# Mutations at the interface of an antibody Fv with a BAR domain-containing protein

The target was a BAR domain-containing protein from a Deltaproteobacteria bacterium.

Target sequence: MSERMKMLKEVAICADKFPKKTESLGGIATEAFGNKHKAQIKSLENIANTALKVSDVLDYIKRQTGKSEQDKRWKSKQLGERLLNEIREHLKKDRDTVCKRLNITAEENHLEVYLLLIREFVRQVVIHYEYEISKL

Starting Fv, numbered sequentially along each chain: VH: QVQLVESGPGRVKPSQTLSLTCTVSGDSISKHVSNWNWIRQPAGKELEWIGRIIHFVFTEYNPSLKSRVTISVDRSKNEFSLTLNSVTAADTAVYFCGRILRRLGKAYWGQGTLVTVSS VL: AIQMTQSPSTLSASVGDRVTITCRASQDVGNELAWYQQKPGKAPKLLIYDADKLGSGVPTRFSGSGSGTEFTLTISSLQPDDFASYYCQQDDRTGTFGRGTKVEIK

All structures and outcomes were computational predictions, and nothing was measured in the laboratory.

## The VL loops and CDR-H2

Candidate 1 carried VL E32F, and its predicted affinity was severely compromised. In the parent, VL E32 had only grazed target K72, K75 and S76. Losing an acid near these lysines may have mattered, but the mutant could not be placed reliably, so the cause remained uncertain.

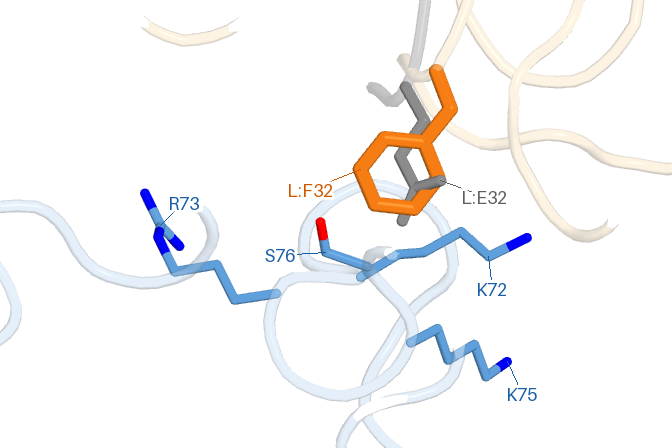
VL E32F beside target K72, K75 and S76, with the old side chain in gray, the new one in orange and target residues in blue. Throughout, dashed lines are the polar contacts of just the one model drawn; only those that persist from model to model count as bonds in the text.

Candidate 2, VH F58L with VL G30K, was expected to weaken the complex greatly. VH F58 had rested against target S24, L25, I28 and R82, whereas VL G30 had scarcely reached target Q70 and K72. No dependable binding mode emerged. Leucine may have covered the helical surface less fully, or the added lysine may have been repelled by target K72.

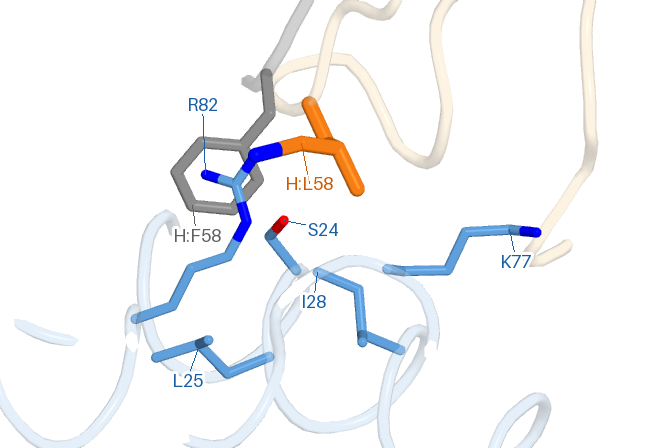
VH F58L with target S24, L25, I28, K77 and R82.

Binding was modelled for candidate 3, VH I54S with VL R93N, and suffered badly. VH I54 had lain against target I28 and K77, and VL R93 against target Q78. The new complex was too uncertain to interpret. Serine plausibly gave up nonpolar contact with target I28, although neither mutation was tested alone.

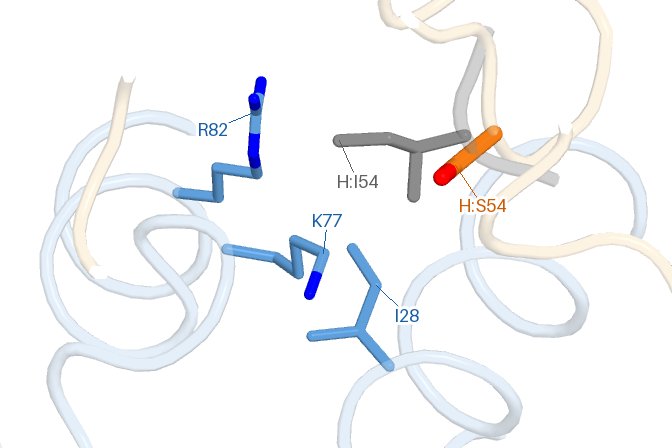
VH I54S, superimposed on the parent's pose, with target I28, K77 and R82.

## CDR-H3, CDR-H1 and neighbouring loops

For candidate 4, VH R103T with VL R93Y, predicted affinity was compromised. VH R103 had contacted target E31, and the threonine reached T30 and L136 as well. VL Y93 exchanged the arginine's contact with target Q78 for a hydrogen bond to target K72. These contacts did not explain the decline.

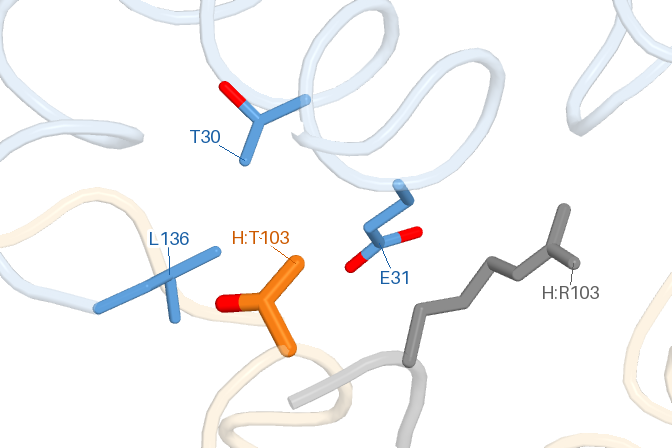
VH R103T near target T30, E31 and L136, with the parent superimposed on the new pose.

Candidate 5 combined VH V33G with VH R52Y and was expected to form a much weaker complex. VH V33 had sat against target G27 and E132, and VH R52 against the like-charged target K77. The mutant had no reliable placement. Any relief of repulsion may have been outweighed by the bulk of tyrosine, or by lost packing and added flexibility at the glycine.

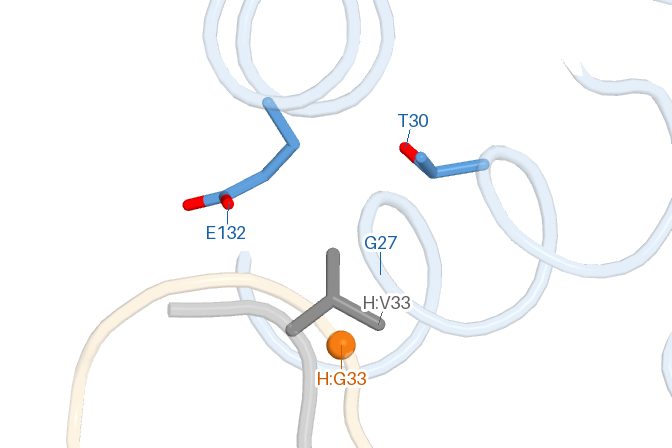
VH V33G, superimposed on the parent's pose, with target G27, T30 and E132.

In candidate 6, VH V33P and VL D92Y together helped predicted binding. The proline kept the valine's contacts with target G27 and E132. VL D92 had only brushed target K75, but the tyrosine lay against target K72, K75 and S76 and formed a main-chain hydrogen bond with the backbone of K77. An aromatic ring can cover the aliphatic stems of lysines, and proline can stiffen a loop, so either could have contributed. This candidate became the parent.

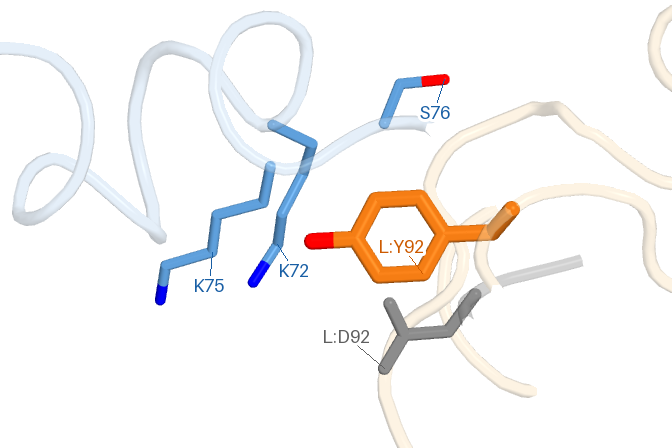
VL D92Y with target K72, K75 and S76.

With VH H55N, candidate 7, modelled affinity fell sharply. The histidine had rested on target E23 and S24, and no trustworthy arrangement was found for the asparagine. A small amide apparently could not stand in for the ring on this helix.

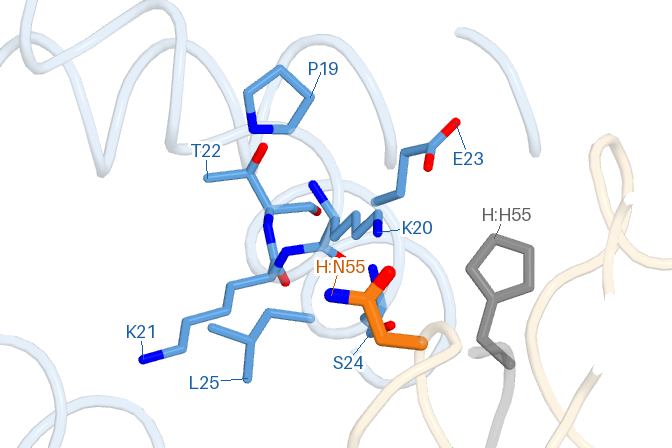
VH H55N, superimposed on the parent's pose, with target residues P19 to L25.

Candidate 8 paired VH R103V with VL E32F and was expected to strengthen the complex. VH R103 had hydrogen-bonded to the backbone of target E31 and A32 and touched G34 and L136, whereas valine settled against target T30, E31 and L136. VL F32 replaced a hydrogen bond to target S76 and a salt bridge to K77 with packing against target A32, K72 and S76. Since VL E32F alone had been very damaging in the starting design, its effect probably depended on VH V103 or the mutations of candidate 6. Both new mutations were carried forward.

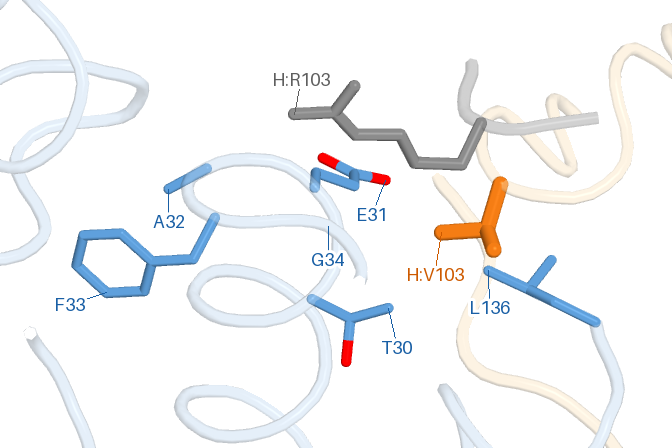
VH R103V with target T30, E31, A32, G34 and L136.

## CDR-H2 and the target helix around S24

Binding was computed for candidate 9, VH K31R with VH H55N, and was greatly impaired. VH R31 kept the backbone hydrogen bond to target K135 and added packing there. VH N55 left target S24 for E23, bonding to its backbone. Nearby, VH I54 lost target I28 and VH F58 lost target S24, suggesting that the loop had shifted.

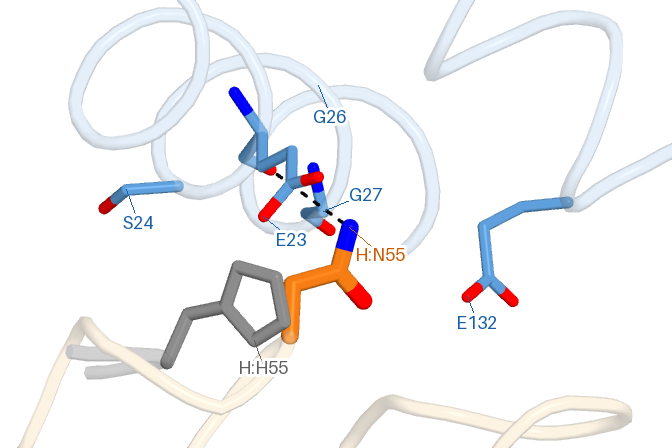
VH H55N with target E23, S24, G27 and E132.

For candidate 10, VH F56H with VH F58N, predicted affinity was heavily compromised. VH F56 had made only glancing contact with target K20 and S24, while VH F58 had covered target S24, L25, I28 and R82. The mutant could not be positioned with confidence. Loss of VH F58 was the likelier cause, consistent with candidate 2, although neither candidate isolated it.

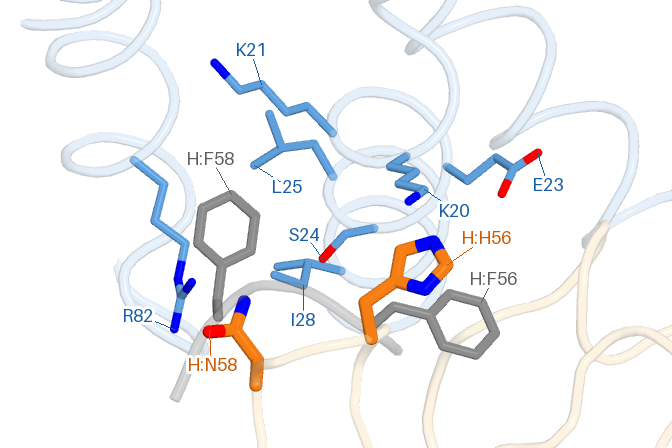
VH F58N and VH F56H with target K20, S24, L25, I28 and R82.

Candidate 11 introduced VH H55N alone into the current parent and was expected to weaken the complex substantially. As in candidate 9, the contact moved from target S24 to E23, VH I54 lost target I28, and VH F58 lost target S24. VH K31R was therefore not needed for a large loss. The histidine appeared to keep its neighbours aligned on the helix.

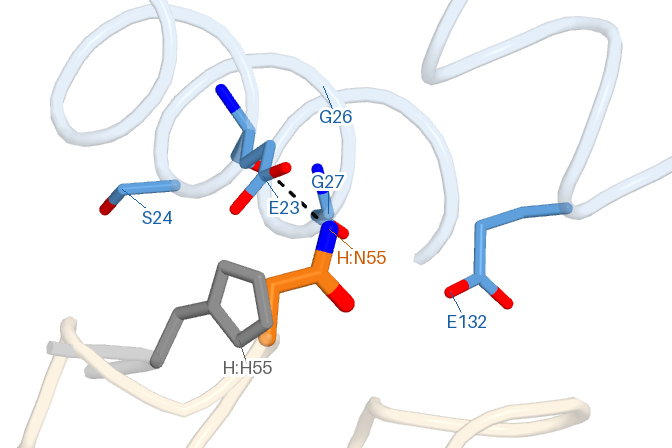
VH H55N beside target E23, S24, G26 and G27.

Candidate 12, VH V57D, hurt binding in the prediction. Valine had contacted target K20, K21 and S24. Aspartate formed salt bridges with both lysines but no longer packed against S24. Exposed ion pairs often return little for the water they displace, which may be why the nonpolar residue did better.

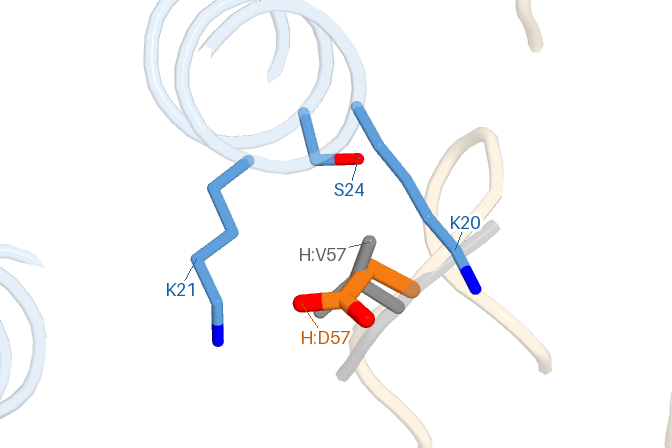
VH V57D with target K20, K21 and S24.

The computed affinity of candidate 13, VH V57P with VL Y92G, was far below the parent's. The mutations removed the valine from target K20, K21 and S24 and the tyrosine ring from target K72, K75 and S76, and no credible complex was obtained. Proline may have distorted CDR-H2, and glycine may have left the target loop uncovered.

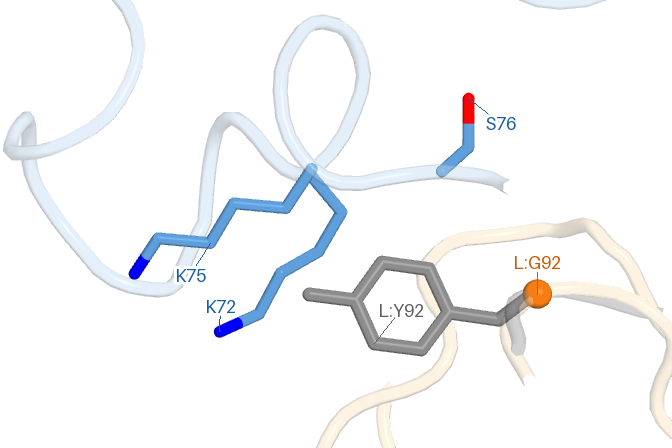
VL Y92G, superimposed on the parent's pose, with target K72, K75 and S76.

Candidate 14, VH I54L, was expected to strengthen the complex. Leucine touched the same target residues as isoleucine, I28 and K77. VH F56 gained contact with target E23 and a backbone hydrogen bond to S24, while some contacts disappeared, including that of VH F58 with target I28. The different branching may have let the loop sit more comfortably on the helix. This candidate became the parent.

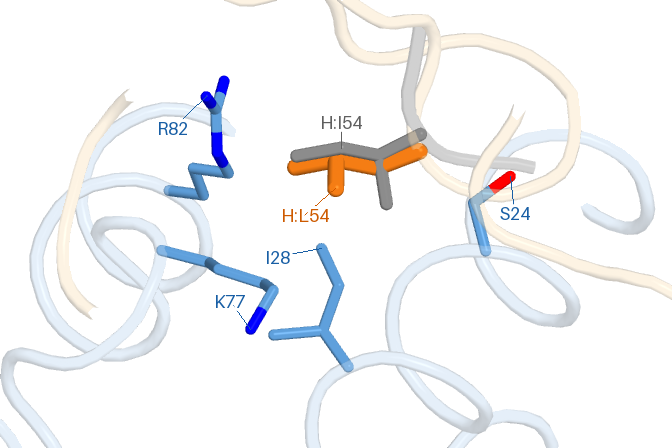
VH I54L with target S24, I28, K77 and R82.

## CDR-L3 and the target loop around K77

Binding was modelled for candidate 15, VL D91E, and was neither helped nor hurt appreciably. Glutamate retained the backbone hydrogen bond to target K77 but lost the salt bridge, suggesting that this ion pair contributed little. The parent was kept.

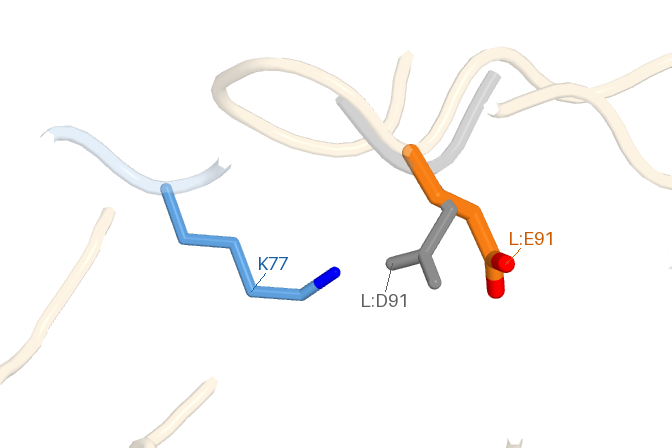
VL D91E with target K77.

For candidate 16, VH R52N with VL Y92F, predicted affinity was essentially unaltered. Asparagine removed a positive charge near target K77, which gained a salt bridge with VH E60, while VL R93 lost contact with target K75 and Q78. Phenylalanine reproduced the tyrosine's contacts, so the hydroxyl seemed dispensable, although opposing effects could have cancelled. Neither mutation was carried forward.

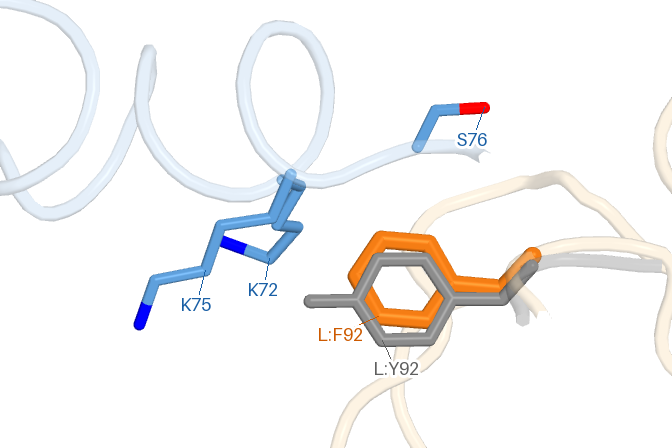
VL Y92F with target K72, K75 and S76.

## The interface as a whole

The best design was candidate 14, which carried VH V33P, I54L and R103V with VL E32F and D92Y. Its interface was modelled with confidence, and its predicted binding was far better than that of the starting Fv.

Final sequence: VH: QVQLVESGPGRVKPSQTLSLTCTVSGDSISKHPSNWNWIRQPAGKELEWIGRILHFVFTEYNPSLKSRVTISVDRSKNEFSLTLNSVTAADTAVYFCGRILRVLGKAYWGQGTLVTVSS VL: AIQMTQSPSTLSASVGDRVTITCRASQDVGNFLAWYQQKPGKAPKLLIYDADKLGSGVPTRFSGSGSGTEFTLTISSLQPDDFASYYCQQDYRTGTFGRGTKVEIK

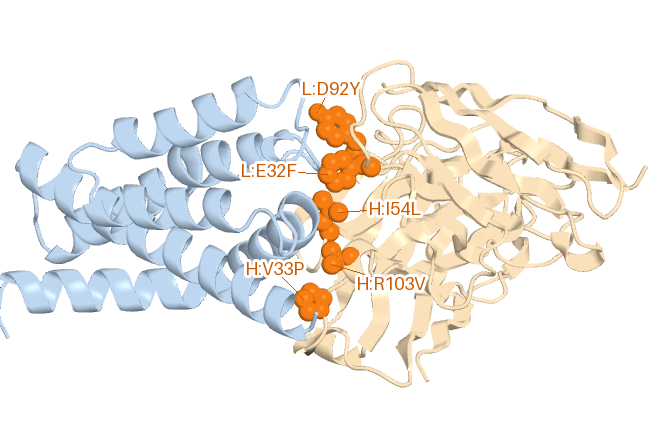
The final complex, with the target in pale blue, the Fv in pale orange and side chains that differ from the start as orange spheres.

Along the target helix from K20 to I28, the predictions favored rings and nonpolar side chains in CDR-H2: leucine at VH 54, histidine at VH 55, valine at VH 57 and phenylalanine at VH 58. Single mutations supported the first three, whereas the last was inferred from pairs. Toward target T30, E31, E132 and L136, the preferred design used the compact VH P33 and V103, each introduced with a second mutation.

On the lysine-rich target stretch from K72 to K77, the predictions favored an aromatic ring at VL 92, with tyrosine and phenylalanine apparently comparable. Phenylalanine at VL 32 was accepted only alongside other changes, and either acid served at VL 91.

The predictions argued against asparagine at VH 55 and against the combinations that shrank VH 54 or VH 58 or placed glycine at VH 33 or VL 92. They also gave little support for matching each target lysine with an acid, generally favoring close packing over added salt bridges.